# Nanobody recognition of a DUF2007 domain

A methionine near the start of a helix offered the most distinctive handhold on the target, a DUF2007 domain-containing protein from Hymenobacteraceae. Every binding outcome here, like every structure, was predicted by computation rather than measured.

Target sequence: MCDNFKPKPVIVFSGNTMEANVVKSMLENASIQAFLKDEHIGSIAPWQVSAGGGGAVKVIVSSLDQQEAEEIIARYERNEDQ

Starting nanobody: DVQLVESGGGLVQPGGSLRLSCAASGFTSSISFMGWFRQAPGKEREFIGAIFGSSGQAFYAVSVKGRFTISRDNSKNTLYLQMNSLRPEDTAVYYCAALVRSLEYRKSFDYWGQGTLVTVSS

The predicted pose of the binder on its target:
Amino acid sequence: MCDNFKPKPVIVFSGNTMEANVVKSMLENASIQAFLKDEHIGSIAPWQVSAGGGGAVKVIVSSLDQQEAEEIIARYERNEDQ
Amino acid sequence: DVQLVESGGGLVQPGGSLRLSCAASGFTSSISFMGWFRQAPGKEREFIGAIFGSSGQAFYAVSVKGRFTISRDNSKNTLYLQMNSLRPEDTAVYYCAALVRSLEYRKSFDYWGQGTLVTVSS
Repeated sequence: MCDNFKPKPVIVFSGNTMEANVVKSMLENASIQAFLKDEHIGSIAPWQVSAGGGGAVKVIVSSLDQQEAEEIIARYERNEDQ
Repeated sequence: DVQLVESGGGLVQPGGSLRLSCAASGFTSSISFMGWFRQAPGKEREFIGAIFGSSGQAFYAVSVKGRFTISRDNSKNTLYLQMNSLRPEDTAVYYCAALVRSLEYRKSFDYWGQGTLVTVSS
């Protein structure tokens, strides 16, 4: 019942393991539950830097939190200029 | 010849304190951030916290906030983890980590130490 309203997992960031963990921790500090997921096919190799584009580790949140998560991530990326 | 070497691990009683060090060498580019991870037996590697290179601002995972403190000595290129109020659940191998962002290659490079064991037990 009500499958139409069920929140869905959405990817909000991808990068290497270290970057993904930092992003996950930032979201959790804002009370957003976040999960890390390796790309299933592209993450078989532990060094994945060249495997299938855009980084191998994904940060996933509920679709209910997607907009807030994206705002936090965008602010982080802007403030971490090289 | 990039190298991260952790030290300071050992056996400590519950409620105790321990300070870990991570000496960094061989980096020719500026480090975007340095941080600590840990991995308990049978569990996935867990992020503890990091210091961003330019600001020196520390950031902590919720699980350790208030008990652990990260600091950095830029003159020695050394990262520290002060762990207080230790619990048996903090038993793990602790890894030093560093991230370098390369504009030339349009990607980030992560570096890991060998790990140092911390055991919290009576």

Numbering runs sequentially along each chain and follows no antibody scheme. The methionine, target M18, lay among the binder's F33, F37, A97, L99, D110 and W112. Binder F47 and F59 covered later turns of the same helix, while binder F52 and R101 reached a second helix bearing target Y76 and E80. Each candidate was made from the template, the best design up to that point, which at first was the starting nanobody. All swaps were in the binder.

1. A98->K/R101->S/Y111->R altered CDR3. R101 had formed a salt bridge with target E19, hydrogen-bonded to Y76 and rested against E80; A98 and Y111 only grazed target M18. The candidate was far inferior by the score, and no reliable binding geometry emerged. Losing an arginine between acidic residues was a plausible cause, though the new charges may have contributed.

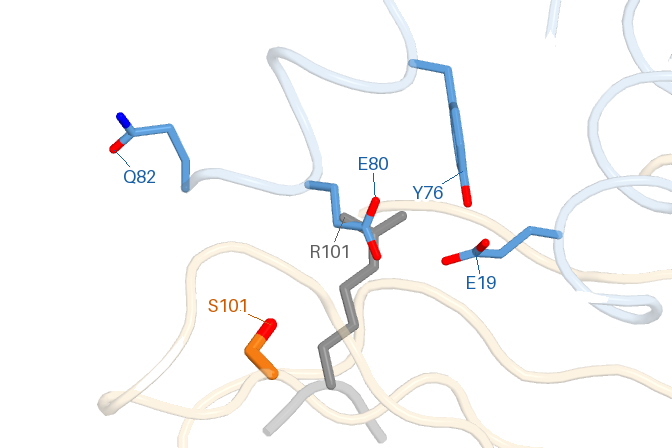
R101->S near target E19, Y76 and E80, with the old side chain gray, the new one orange and target residues blue. Dashes in these pictures mark polar contacts in a single prediction; the text counts only contacts that most of the models share.

2. In F52->I/A98->W/L99->K, the CDR2 phenylalanine had lain against target M26 and Y76. In CDR3, L99 had touched target M18 and E19, and A98 had brushed M18. This combination proved inferior by the score. Its placement was uncertain, but added bulk and charge may have disturbed the methionine's surroundings.

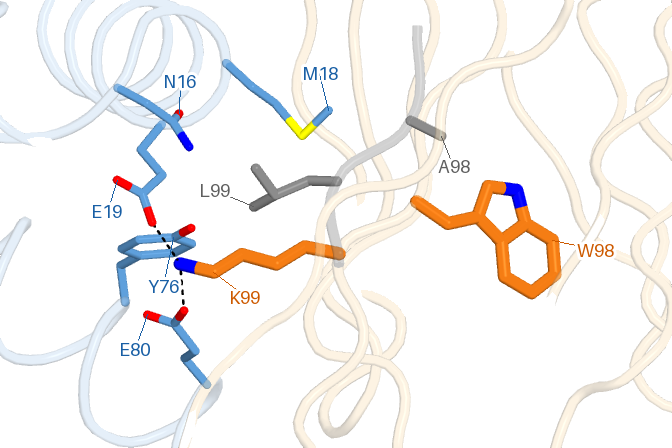
L99->K and A98->W with target N16, M18 and E19.

3. F59->E/L99->N/Y111->I replaced a CDR2 ring that covered target S25, M26 and N29, the leucine against target M18 and E19, and the tyrosine at the fringe of M18. By the score, the result was far inferior. The complex could not be modelled with confidence. A carboxylate would be expected to suit target M26 poorly, although that swap was not isolated.

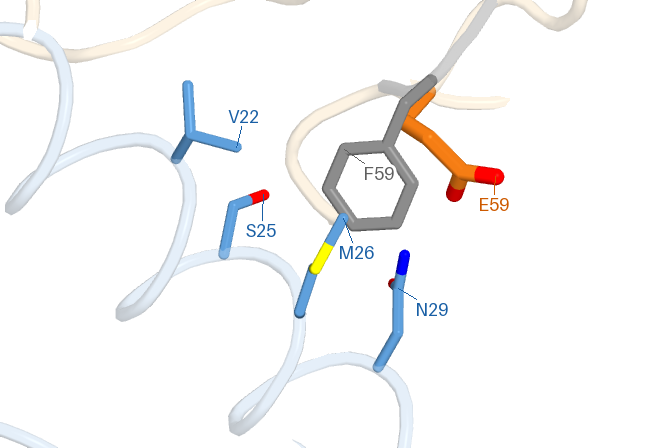
F59->E, laid onto the earlier pose, with target V22, S25, M26 and N29.

4. L103->R changed a CDR3 leucine that had no lasting contact with the target. The candidate was about level by the score, and the template stayed. The arginine found no steady partner either, which probably explained the indifference. Binder D110 and W112 left target M18, and W112 met target T17.

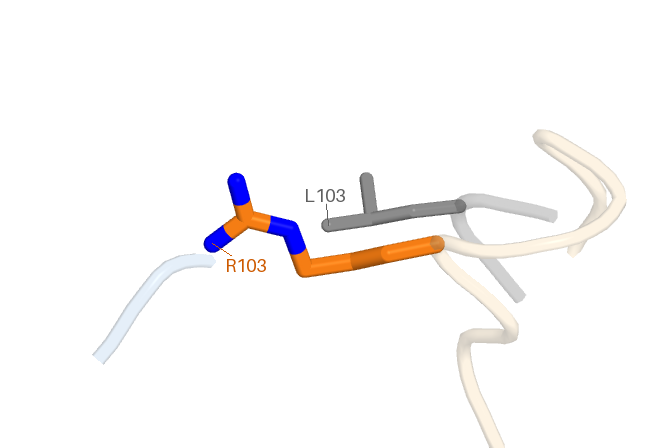
L103->R, with the old binder laid onto the new pose.

5. S32->N/F59->D/S108->L involved every CDR. S32 had skimmed target E80, F59 had covered target S25, M26 and N29, and S108 had hydrogen-bonded to target E19. The score placed this candidate as far inferior. No dependable pose was found. An acid had again replaced the ring at 59, and leucine lacks serine's hydroxyl; either loss could have mattered.

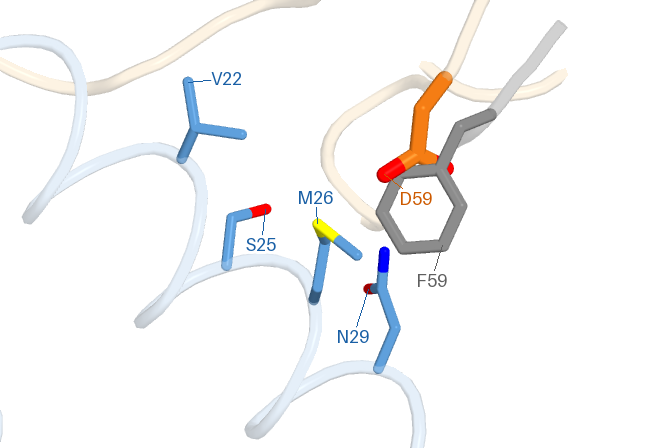
F59->D with target V22, S25, M26 and N29.

6. F52->W/L99->W/D110->M enlarged the residues that met, respectively, target M26 and Y76, M18 and E19, and N16 and M18. It was inferior by the score. The new contacts could not be assigned, so crowding by the tryptophans remained only a possible explanation.

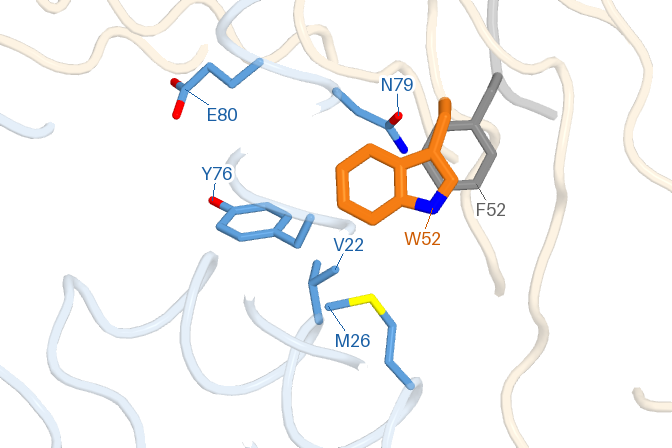
F52->W with target V22, M26, Y76 and N79.

7. I31->R/S32->D/E104->G acted at the periphery. I31 in CDR1 and E104 in CDR3 had no regular target partner, and S32 just reached target E80. The candidate came out far inferior by the score, without a trustworthy pose. Repulsion between the new aspartate and target E80 was conceivable, but the old contacts did not account for so large a fall.

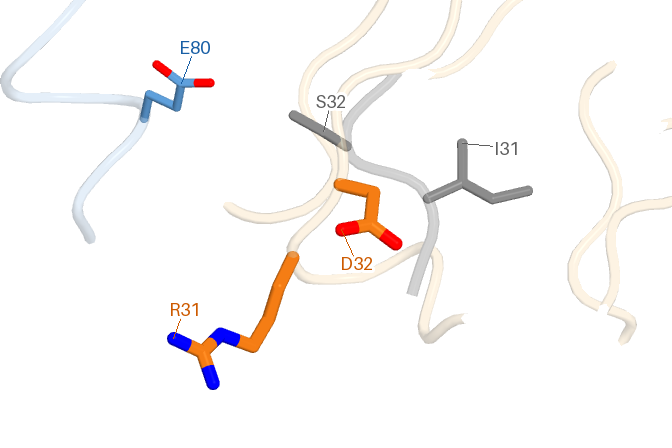
S32->D and I31->R with target E80.

8. Y111->V shortened a CDR3 residue in marginal contact with target M18. By the score it was comparable to the template, which was kept. Valine made no steady contact. Binder F37, F52 and K65 gained target T17, V22 and N29, respectively, while binder S108 lost target E19 and binder W112 lost M18. These shifts may have cancelled.

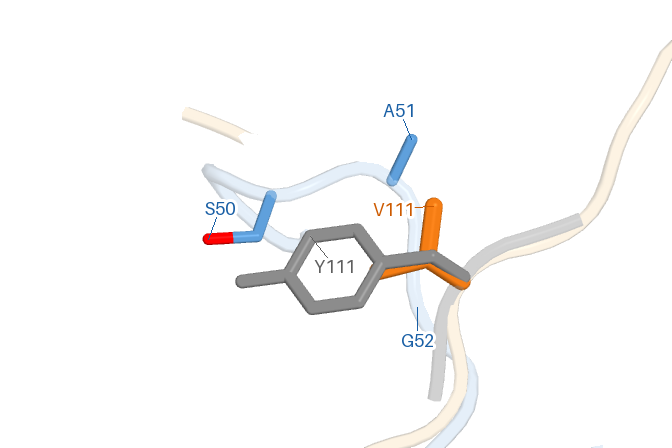
Y111->V with target S50, A51 and G52, the old binder laid onto the new pose.

9. L99->N, on its own, replaced the CDR3 leucine lying against target M18 and E19. The candidate was superior by the score and became the template. Asparagine hydrogen-bonded to target N16 and E80. Binder F33 also met target E19, binder R101 formed a salt bridge with target E77, and binder S108 bonded to target E80. A small amide apparently suited the polar rim around the methionine, suggesting that candidate 3 had suffered from its accompanying swaps.

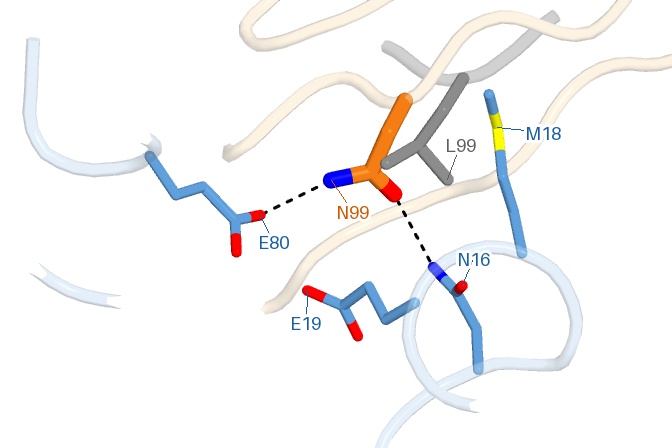
L99->N with target N16, M18, E19 and E80.

10. F52->M/S54->V/F109->Y fell mainly in CDR2. F52 now rested on target Y76 and N79, S54 bonded to the backbone of target N79 and Q82, and F109 grazed target N16. The score was essentially unchanged, and the swaps were dropped. Methionine lay against target V22, Y76 and E80, valine met E80 and Q82, and tyrosine reached A51. The loss of binder N99's hydrogen bonds may have offset this packing.

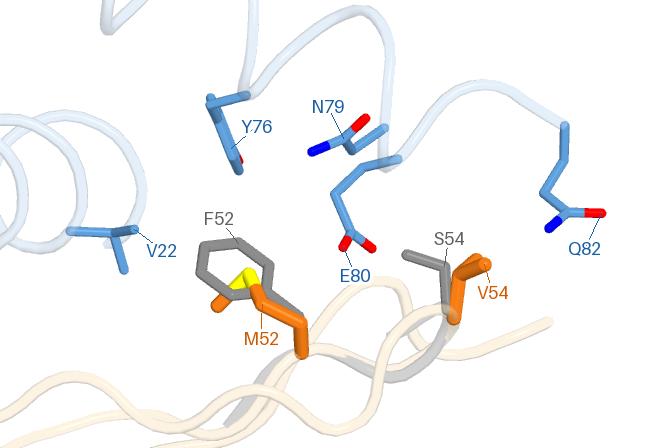
F52->M and S54->V with target V22, Y76, E80 and Q82, the old binder laid onto the new pose.

11. D110->L removed a CDR3 aspartate that touched target N16 and M18 and bonded to the M18 backbone. Candidate and template were roughly equal by the score, so the template stood. Leucine kept both packing partners without the bond, suggesting that the carboxylate was dispensable. Elsewhere binder N99 gained a bond to target E19, while binder R101 lost its bridge to target E77.

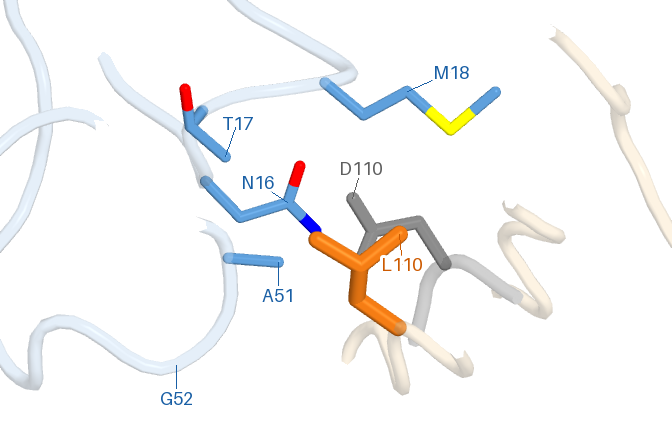
D110->L with target N16, T17 and M18.

12. F52->H/S54->R/D110->V exchanged the ring on target Y76 and N79, the serine bonded to target N79 and Q82, and the aspartate beside target N16 and M18. Superior by the score, this candidate became the template. Histidine hydrogen-bonded to target E80 and arginine to the Q82 backbone; valine touched target N16 and made a backbone-to-backbone bond with target G52. Hydrogen-bond donors in CDR2 plausibly complemented the target's acidic C-terminal end, but no single swap could be credited.

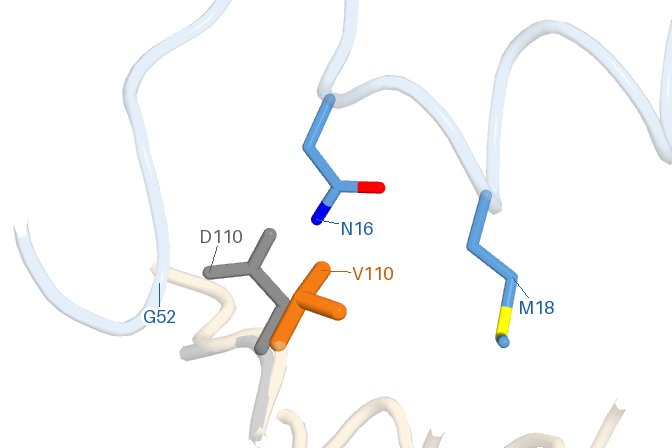
D110->V with target N16, M18 and G52, the old binder laid onto the new pose.

13. A98->L enlarged an alanine at the base of CDR3 that scarcely reached target M18. It made no appreciable difference by the score and was not retained. Leucine's contact was equally faint, so the extra carbons probably lay outside the interface.

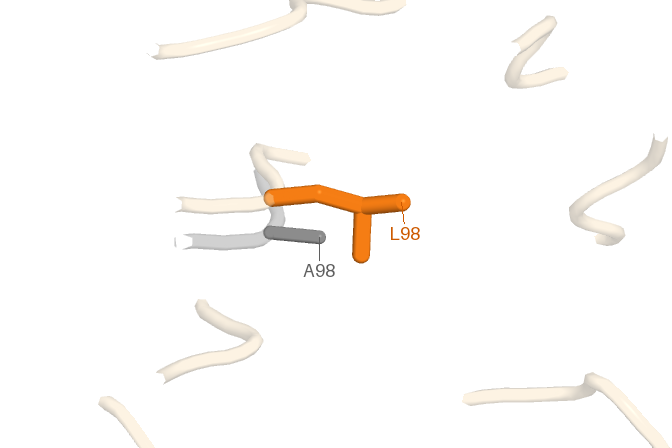
A98->L in the binder.

14. A97->G/R101->Y/S108->R reworked CDR3. A97 had brushed target M18, R101 had touched target E80 and formed a salt bridge with D81, and S108 had bonded to target E19. The outcome was inferior by the score. Glycine stayed marginal, tyrosine held no contact, and the new arginine paired with target E19. That salt bridge seemingly failed to make up for what the other swaps removed.

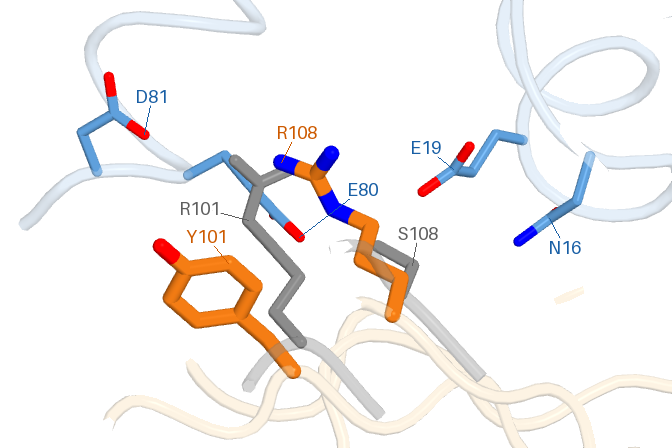
S108->R and R101->Y with target N16, E19, E80 and D81.

15. N99->L restored the original leucine where asparagine had bonded to target N16 and leaned on M18. The reversion was inferior by the score. Leucine lay against target M18 and E19 without the hydrogen bond, and binder F33 lost M18, although binder A97 regained it. Together with candidate 9, this supported a preference for the amide in different backgrounds.

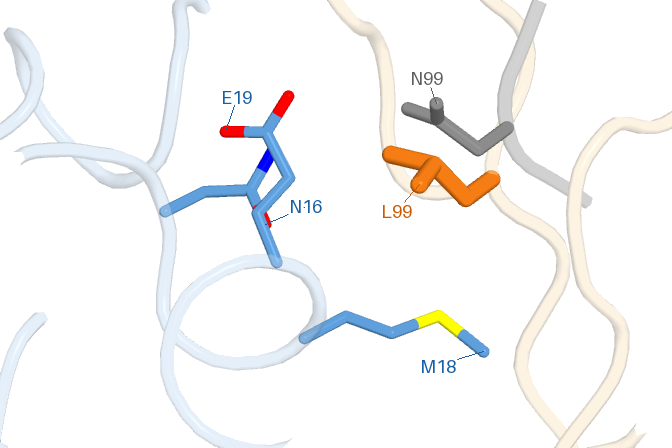
N99->L with target N16, M18 and E19.

16. S102->D/L103->R/V110->L changed adjacent CDR3 residues that lacked steady contacts, and the valine at target N16 and G52. By the score the candidate was superior, and it took over as template. Aspartate remained free, arginine lay along target D81 and Q82 and bonded to the Q82 backbone, and leucine spanned target N16 and M18. R103 and L110 had each been neutral alone in earlier templates, so any benefit from them probably depended on context.

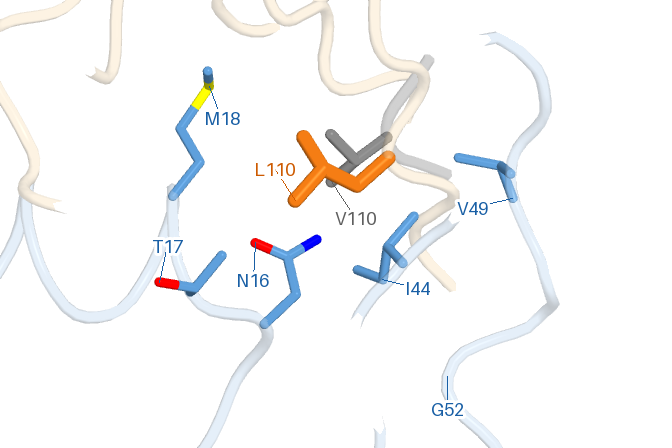
V110->L with target N16, M18, V49 and G52.

17. Y111->W put a larger ring at a CDR3 position with no persistent target contact. The candidate was on a par with the template by the score and was set aside. Tryptophan also went unpartnered, as expected of a position outside the binding surface.

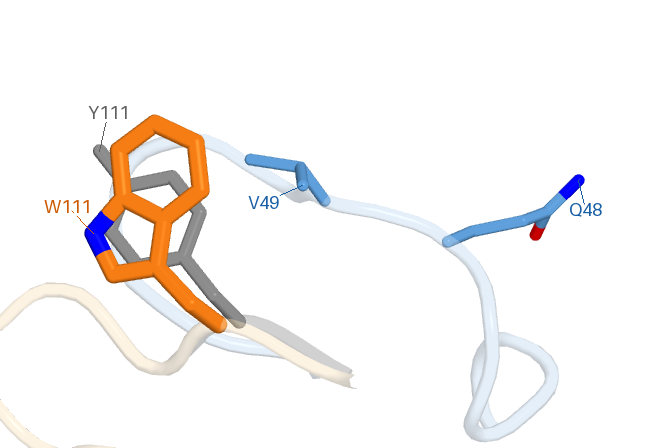
Y111->W with target Q48 and V49.

18. G35->V/R101->I/L110->Y replaced a CDR1 glycine just touching target M18, an arginine now only loosely near target E19, E80 and D81, and the leucine on target N16 and M18. It was far inferior by the score, and no credible arrangement was predicted. Crowding around the methionine, lost positive charge or both could have been responsible.

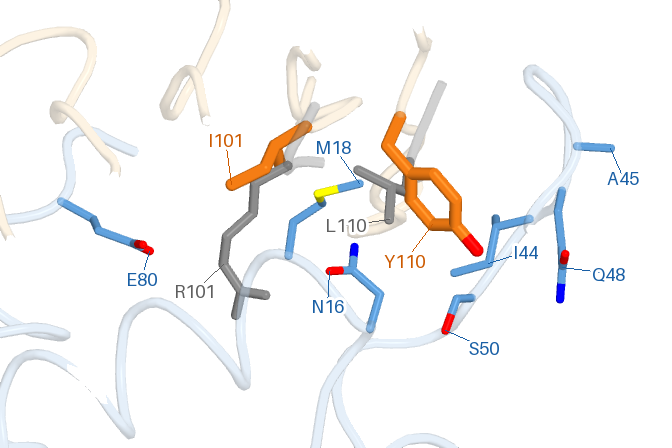
L110->Y and R101->I with target N16, M18, I44 and E80.

19. S32->T/H52->R/L110->V changed the serine grazing target E80, the histidine bonded to it, and the leucine against target N16 and M18. The candidate ranked as inferior by the score. Threonine stayed marginal, arginine lay on target Y76 without the E80 bond, and valine kept only target N16. Binder R103 also lost its bond to target Q82. Reduced contact at both ends of the site was the likely cause.

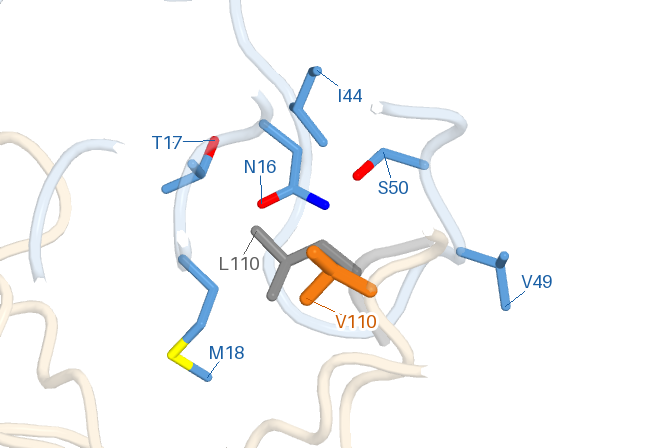
L110->V with target N16, T17 and M18.

The best design was candidate 16, far superior to the start by the score and with a confidently predicted interface. It carried F52->H/S54->R/L99->N/S102->D/L103->R/D110->L.

Final nanobody: DVQLVESGGGLVQPGGSLRLSCAASGFTSSISFMGWFRQAPGKEREFIGAIHGRSGQAFYAVSVKGRFTISRDNSKNTLYLQMNSLRPEDTAVYYCAANVRDREYRKSFLYWGQGTLVTVSS

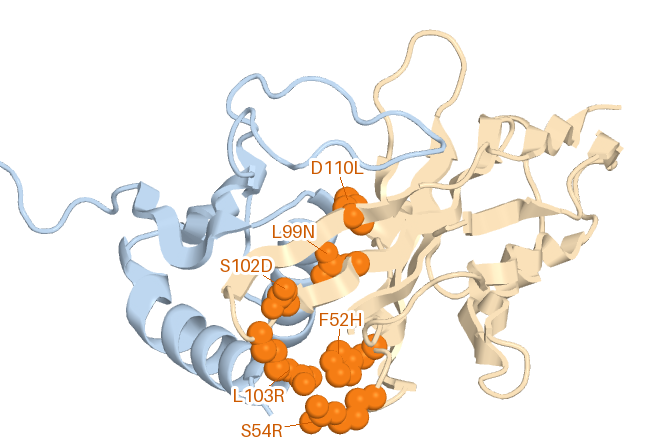
The final complex, with the target pale blue, the binder pale orange and the side chains that differ from the start as orange spheres.

The predictions favored a nonpolar center with a hydrogen-bonding rim. Binder F33, F37, A50 and L110 enclosed target M18, while binder F59 covered target V22, S25 and M26, and framework F47 and W112 met target N21 and T17. The best-isolated preference was for asparagine over leucine at binder 99, bonding to target N16 and E19, with binder S108 also serving E19. Toward target E80 through Q82, the favored binder offered histidine at 52 and arginines at 54, 101 and 103, although support for these came from combined swaps.

The predictions disfavored candidates that put an acid at binder 59 or 32, removed R101 or S108, or placed lysine or tryptophan at 99, as well as the one with valine at 35 and tyrosine at 110. Each of those changes came with others, so they are cautions rather than rules. Nonpolar swaps made alone at binder 98 and 111 offered no predicted gain in binding.